Biochemist: A lone tryptophan sits in this site, among aromatic side chains and several arginines. The target is a four helix bundle protein from the Terrabacteria group.

Its sequence is: MQAPFEALDVWQLSHALALQLFQVTKQFPREERFGLVSQLRRAALAIPSNIAEGNARGSPREYMQFCVVARGSLAEVRYLLRVSRDLGFLEGRVYERLVKDYDRVGKMLHYLMMSIKEGRAK

The starting 82-residue minibinder is: SKEEKIKELEKEFDKVWDETKKKVLGDLDSEEIEEGKKEAKEEFGGFMEDAVDNGLSKKIVVFFMKVFVKSELEDLAEELLK

Computed backbone of the complex, before any changes:
């Protein structure tokens, strides 16, 4: 049986994107393994993990708190993707695709947070 | 405490690694596998610290730990078995 958070579209997309970032960052310079690569992977994982934790808590106040953390991690991912492109580690088309997908995560997360605030999220 | 929670998660990492390694690589032992474990544990350690700071439950951390460890060991297996 799947955990309840696995049914959330925002969780599914952010989880899939985190896995994509693991693959994409394999081509980054080896000296970045414990610097940029580690920071980017960590921020990407924080998005679905905080959404999952908030969902599992069942309290709207706690759910919102974890969503706020996820939103901060999303901002960090977008910044680190920009750094990756500007340093030449990430090809421009791949960068644009990833940012577009993370913008979708941002919209979904915003909608989820509004739903929690209005007492409709489950 | 944070230090106690991190120690518990590090024990869980070792357990998850050993169990997954047996499935992916069997009884193979090498310096590459030991170095890979050390590097993976260091990389995941940052996530563990953030998770404790943010109050993530052990259950959620272990879920992502299993995903991460499997990915790392499958990559290592590809390298070693070429």
């Amino acid at each position: 049986m799947q955990a309840p958070f696995e049914a959330l579209d925002v969780w599914q997309l952010s989880h899939a994107l985190a896995l994509q970032l693991f693959q994409v960052t394999k081509q980054f310079p080896r000296e970045e393994r414990f610097g940029l690569v580690s920071q980017l992977r960590r921020a990407a994982l924080a998005i679905p993990s905080n959404i999952a934790e908030g969902n599992a808590r069942g309290s709207p106040r706690e759910y919102m708190q974890f969503c706020v953390v996820a939103r901060g991690s999303l901002a960090e991912v977008r910044y680190l993707l920009r750094v990756s492109r500007d340093l030449g580690f990430l090809e421009g088309r791949v960068y644009e695709r990833l940012v577009k997908d993370y913008d979708r995560v941002g919209k979904m997360l915003h909608y989820l947070m509004m739903s929690i605030k209005e007492g409709r999220a489950k | 405490s944070k230090e106690e929670k991190i120690k518990e998660l590090e024990k869980e990492f070792d357990k998850v690694w050993d169990e997954t390694k047996k499935k992916v690589l069997g009884d193979l032992d090498s310096e590459e596998i030991e170095e890979g474990k050390k590097e993976a544990k260091e990389e995941f350690g940052g996530f563990m610290e953030d998770a404790v700071d943010n109050g993530l439950s052990k259950k959620i951390v272990v879920f992502f730990m299993k995903v991460f460890v499997k990915s790392e060991l499958e990559d290592l297996a590809e390298e070693l078995l070429k």

Structural biologist: Every structure and binding outcome here comes from computation, with nothing measured at the bench. Each variant is compared with the parent sequence, the best design up to that point.

Biochemist: Binder Ser71, in helix 3, has no steady contact with the target. Does Ser71Asn damage binding?

Structural biologist: It doesn't; predicted binding improves, and the change is kept. Asn71 rests against target Phe22 and hydrogen-bonds to Gln23, probably because the longer amide reaches what serine cannot.

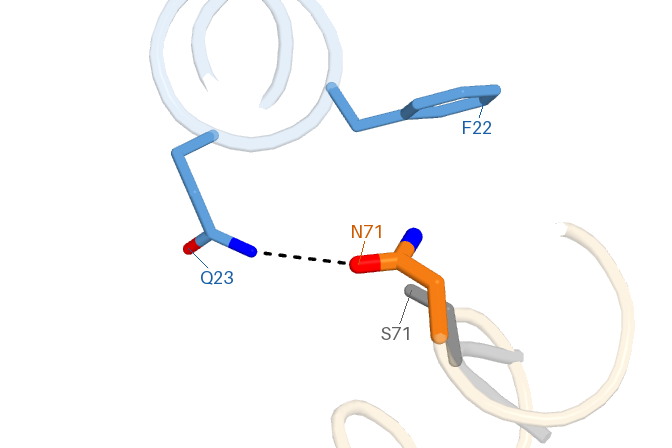
Ser71Asn beside target Phe22 and Gln23, with the old side chain gray, the new one orange and target residues blue. Here and below, any dashes link polar atoms that lie close in one sampled model; the text counts only contacts that most of the models share.

Biochemist: The binder's loop residue Ser57 hydrogen-bonds to target Glu53 through both backbone and side chain. Does Ser57Thr weaken or strengthen the grip?

Structural biologist: It weakens the predicted grip, so serine stays. Threonine keeps those bonds and adds packing against Glu53, so the contacts don't explain the loss.

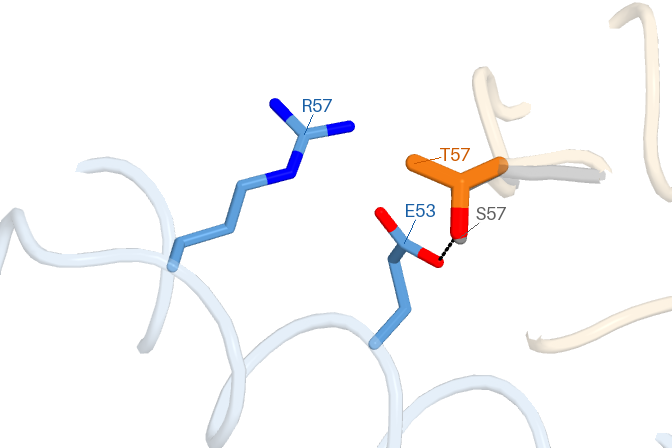
Ser57Thr with target Glu53 and Arg57.

Biochemist: Asp75, in helix 3, lies against target Lys26 and forms a salt bridge with it. Does Asp75Glu do anything to binding?

Structural biologist: Yes, it weakens predicted binding and is dropped. Glu75 still touches Lys26, but the bridge goes, as does one between binder Glu39 and target Arg33. The extra methylene may misplace the charge.

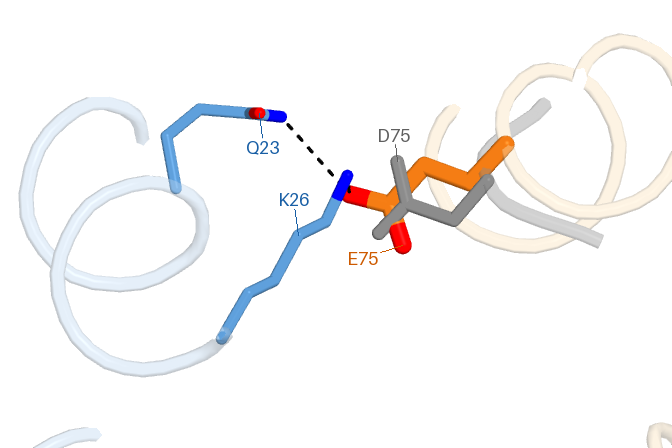
Asp75Glu with target Gln23 and Lys26.

Biochemist: In helix 2, Glu42 leans on target Phe34, while Glu43 bridges to target Arg33 and Arg41. Is Glu42Lys/Glu43Met better, worse or the same?

Structural biologist: Better in the prediction, and it becomes the parent sequence. Lys42 still meets Phe34, and Met43 nestles against target Arg33, Phe34, Ser38 and Arg41. Nonpolar packing may outweigh the lost bridges, though neither change can be credited alone.

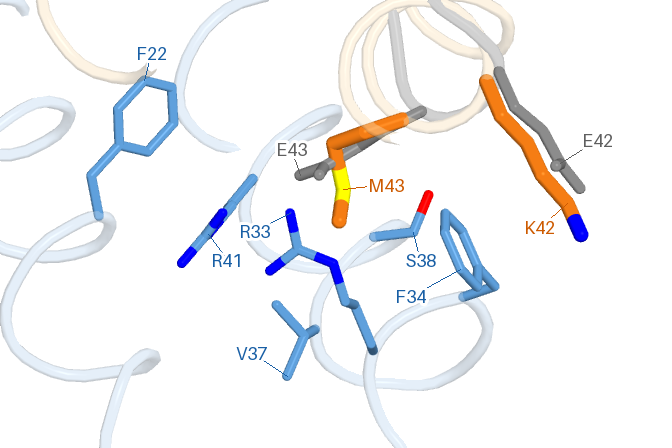
Glu42Lys/Glu43Met near target Arg33, Phe34, Ser38 and Arg41.

Biochemist: Besides that methionine, the binder has Glu39 pairing with target Arg30 and Arg33 and touching Phe34. Does Glu39Gln/Met43Asn harm binding?

Structural biologist: It does; modelled binding suffers greatly, and the pair is discarded. Gln39 has just a hydrogen bond to Arg33, Asn43 finds no stable partner, and binder Asn71 loses its bond to Gln23. Lost packing or lost charge could be responsible.

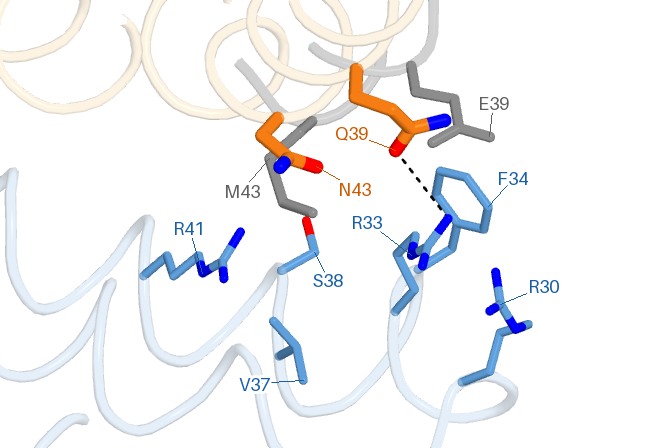
Glu39Gln/Met43Asn near target Arg30, Arg33, Phe34 and Ser38.

Biochemist: Phe64, in helix 3, sits against target Trp11, Pro48 and Ser49. Does Phe64Met loosen or tighten the hold?

Structural biologist: Neither; the computed hold is essentially unchanged, and phenylalanine remains. Methionine only grazes target His15, Leu45, Pro48 and Ser49, suggesting that a ring is dispensable here.

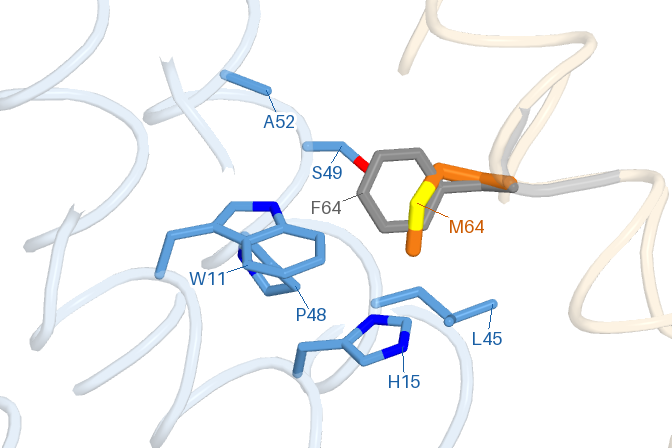
Phe64Met among target Trp11, His15, Leu45, Pro48 and Ser49.

Biochemist: In helix 2, Gly46 skims target Arg42, and Phe47 covers target Leu45 and Ser49. Does Gly46Val/Phe47Leu have any effect?

Structural biologist: Yes, predicted binding falls sharply, so neither is kept. Val46 presses on Arg42, while Leu47 retains Leu45 but loses Ser49. Valine may crowd the helices, or leucine may cover too little surface.

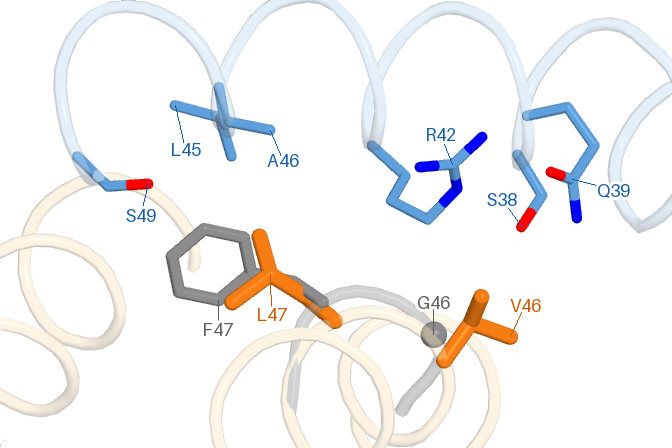
Gly46Val/Phe47Leu near target Arg42, Leu45 and Ser49.

Biochemist: Ser57 holds target Glu53, and Glu72, in helix 3, bridges to target Arg33 and Arg41. How does Ser57Ile/Glu72Asp compare with the parent sequence?

Structural biologist: It is predicted to be far worse and is rejected. The binder has no reliable placement, so new contacts can't be read. Isoleucine lacks serine's hydroxyl and aspartate has less reach than glutamate; either might matter.

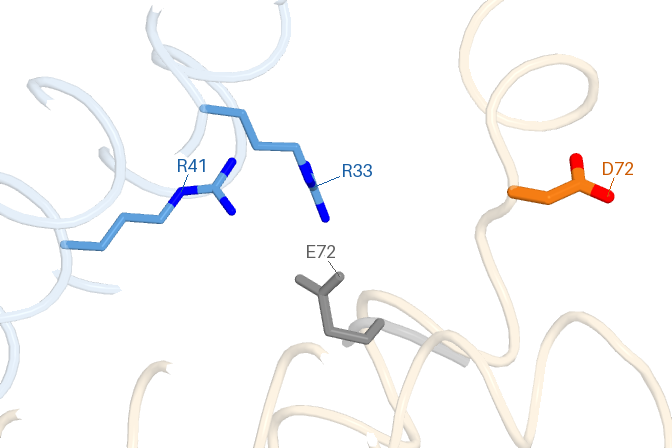
Glu72Asp near target Arg33 and Arg41, with the variant laid onto the parent's pose.

Biochemist: In helix 3, Phe63 contacts target Phe5 and Trp11, and Phe68 contacts target Phe22. Does Phe63Tyr/Phe68Gly impair binding?

Structural biologist: It does, severely, in the prediction, and both phenylalanines stay. Tyr63 keeps Trp11 and hydrogen-bonds to target Glu6 but loses Phe5, while Gly68 hardly reaches Phe22. Replacing a ring with helix-destabilizing glycine is a plausible cause, but isn't isolated.

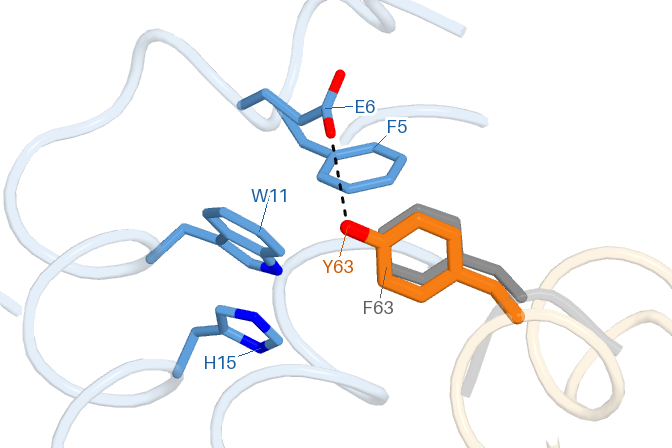
Phe63Tyr with target Phe5, Glu6, Trp11 and His15.

Biochemist: Leu56, in the binder's loop, rests on target Ser49, Glu53 and Phe66. Does Leu56Lys weaken or strengthen the grip?

Structural biologist: It strengthens the predicted grip and joins the parent sequence. Lysine gives up Phe66 but still lies along Ser49 and Glu53, and adds a hydrogen bond to Ser49. A long chain with a polar tip seems to suit this spot, even though binder Asp50 loses packing on Arg42 and Asn71 its bond to Gln23.

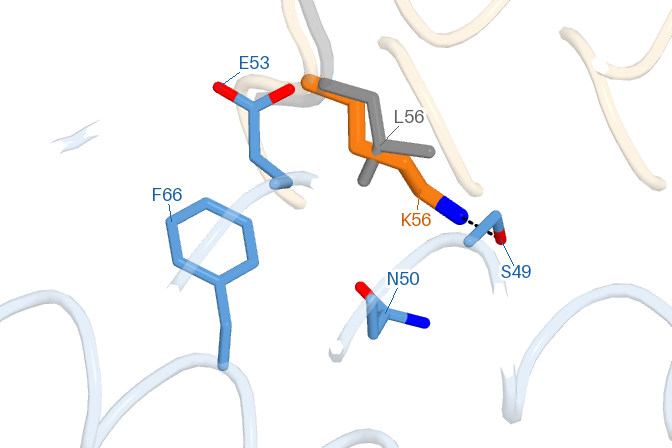
Leu56Lys with target Ser49, Asn50, Glu53 and Phe66.

Biochemist: Back to Phe64, against target Trp11, Pro48 and Ser49. Does Phe64Tyr do anything at all?

Structural biologist: Not really; it is predicted to be neutral and isn't adopted. Tyrosine hydrogen-bonds to Trp11 and contacts target Leu45, Pro48 and Ser49, while binder Val67 loses touch with target His15. The position appears to tolerate various large side chains.

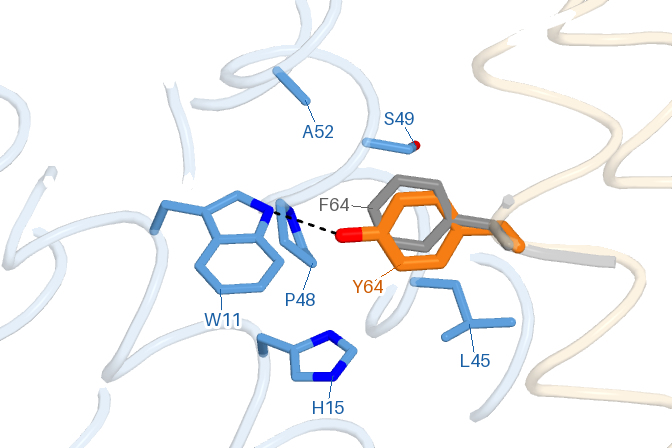
Phe64Tyr among target Trp11, Leu45, Pro48 and Ser49.

Biochemist: Glu72 now pairs with target Arg41, and Glu78, in the same helix, brushes target Lys26. Is Glu72Lys/Glu78Leu better, worse or the same?

Structural biologist: Far worse, as computed, so it is set aside. Neither new residue holds a steady contact. Reversing the charge facing Arg41 is the likelier cause, though Leu78 can't be excluded.

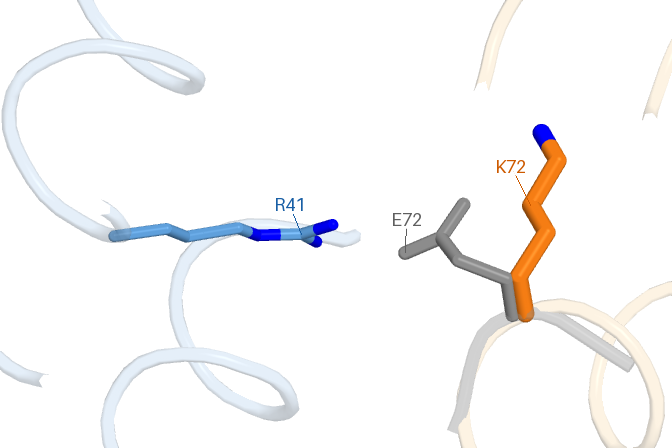
Glu72Lys with target Arg41.

Biochemist: Lys56 hydrogen-bonds to target Ser49 and lies against it and Glu53. Does Lys56Gln damage binding?

Structural biologist: It doesn't; predicted binding is stable, and lysine is retained. Glutamine bonds to the backbone of Ser49 and still touches Glu53, which suggests that hydrogen bonding matters more here than positive charge.

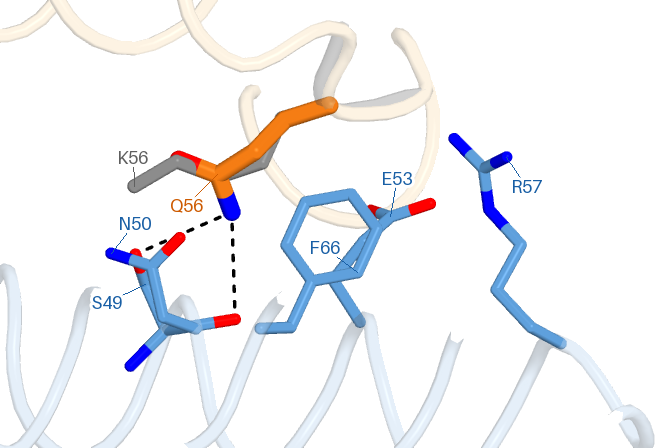
Lys56Gln with target Ser49, Asn50 and Glu53.

Biochemist: Take Ser57 on target Glu53 and Glu72 on target Arg41 again. Does Ser57Leu/Glu72Tyr loosen or tighten the hold?

Structural biologist: It loosens the modelled hold greatly and isn't carried forward. Leu57 touches Glu53 and keeps the backbone bond but not the side-chain one. Tyr72 loses the salt bridge and merely grazes target Arg33. Either polar loss could contribute.

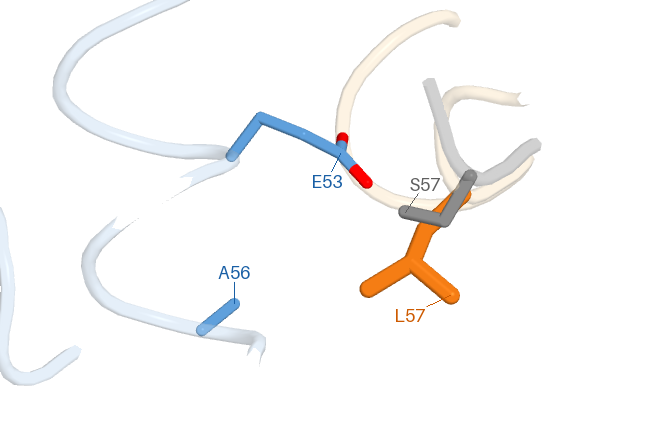
Ser57Leu with target Glu53 and Ala56.

Biochemist: Lys56 meets target Ser49 and Glu53, and Phe64 meets target Trp11, Pro48 and Ser49. Does Lys56Glu/Phe64Gly affect binding?

Structural biologist: Yes, it is expected to weaken binding drastically, and the parent sequence stands. No trustworthy binding arrangement emerges. Glu56 might be repelled by Glu53, and Gly64 might leave a cavity.

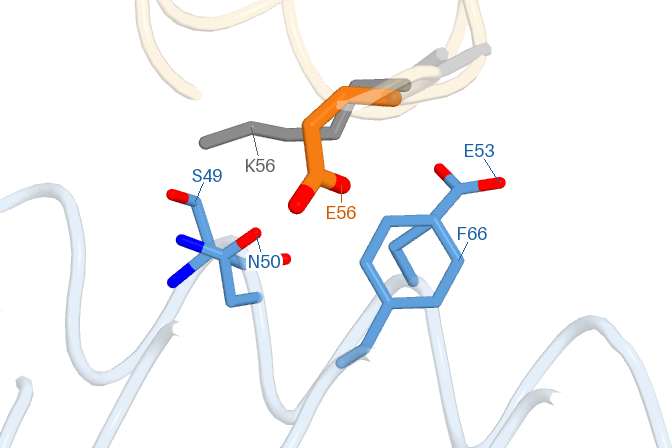
Lys56Glu near target Ser49 and Glu53, with the variant laid onto the parent's pose.

Biochemist: Glu39 engages target Arg30, Arg33 and Phe34, while Gly46 just reaches target Arg42. Where does Glu39Lys/Gly46Ala stand?

Structural biologist: Far below the parent sequence in predicted binding, so it is dropped. Lys39 loses both bridges and only skims Phe34, and Ala46 meets Arg42. Positive charge beside the arginines, or crowding at position 46, could explain it.

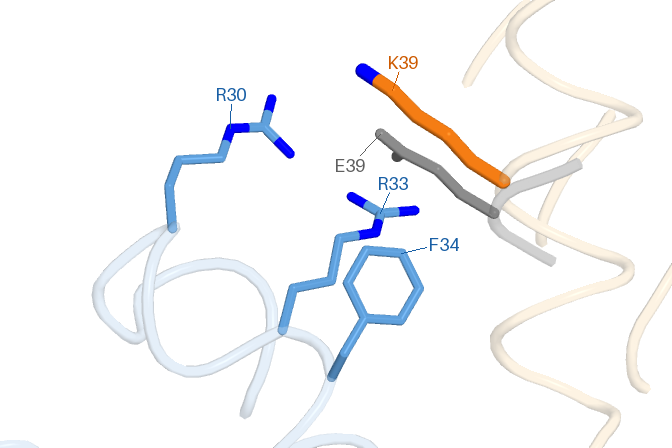
Glu39Lys with target Arg30, Arg33 and Phe34.

Biochemist: With Gly46 near target Arg42 and Glu72 paired with target Arg41, does Gly46Glu/Glu72Arg hurt binding?

Structural biologist: It does; computed binding suffers heavily, and neither is adopted. Glu46 hydrogen-bonds to target Ser38 and Gln39 and touches Arg42, but Arg72 sits close to target Arg33 and Arg41. Repulsion is likely, although bulk at position 46 may add to it.

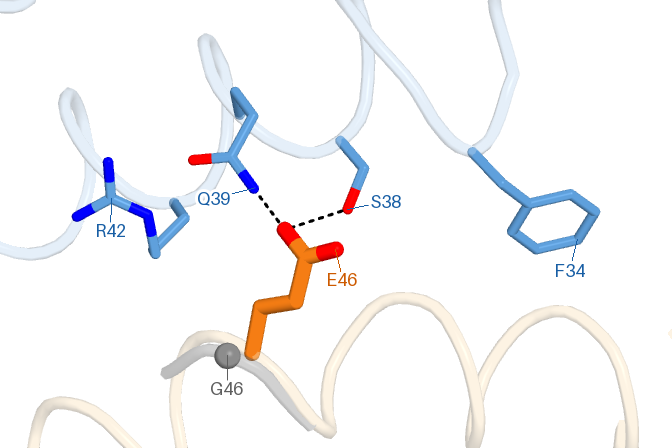
Gly46Glu with target Phe34, Ser38, Gln39 and Arg42.

Biochemist: Glu39 still bridges to target Arg30 and Arg33 and touches Phe34. Does Glu39Ser weaken or strengthen the grip?

Structural biologist: Neither; the predicted grip is about the same, and glutamate stays. Serine makes just a hydrogen bond to Arg33, so those bridges seem dispensable. That points toward Met43Asn as the cause of the Glu39Gln/Met43Asn loss, without proving it.

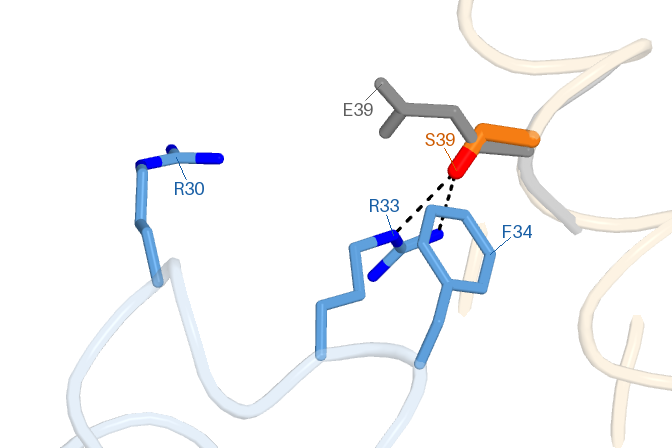
Glu39Ser with target Arg30, Arg33 and Phe34.

Biochemist: Which design is best overall?

Structural biologist: The one carrying Glu42Lys/Glu43Met/Leu56Lys/Ser71Asn. Its modelled interface is confident, and it is predicted to bind far better than the start.

Its sequence is: SKEEKIKELEKEFDKVWDETKKKVLGDLDSEEIEEGKKEAKKMFGGFMEDAVDNGKSKKIVVFFMKVFVKNELEDLAEELLK

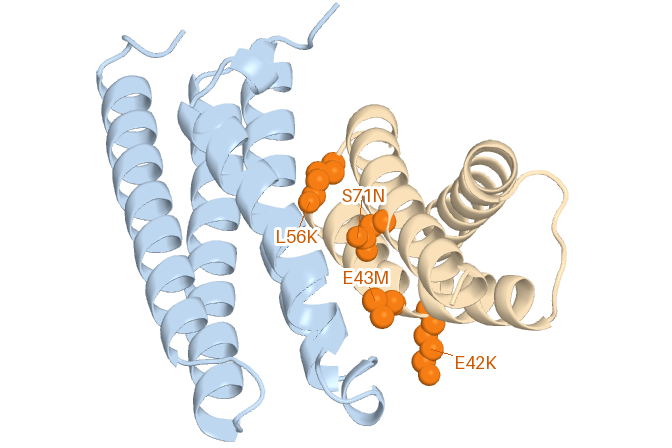
The final complex, with the target pale blue, the binder pale orange and side chains that differ from the start as orange spheres.

Biochemist: What does this target want from a binder?

Structural biologist: The predictions favor a hydrophobic center, with binder Phe47, Ile60, Phe63, Phe64 and Phe68 covering target Phe5, Trp11, Phe22, Leu45, Pro48 and Ser49. Position 64 also accepts methionine or tyrosine. In the binder's loop, they favor a long hydrogen-bonding side chain at 56, lysine or glutamine, and serine at 57 against target Glu53.

Around that center, they favor binder Asn71 by target Phe22, the Lys42/Met43 pair near target Arg33 and Phe34, Asp75 facing target Lys26, and Glu72 facing target Arg41. The acid at binder position 39 appears optional.

They argue against threonine at binder position 57 and glutamate at 75. From paired changes only, and so less certainly, they also argue against replacing Glu72, enlarging Gly46, shrinking Met43 or the phenylalanines, and putting positive charge at 39 or negative charge at 56.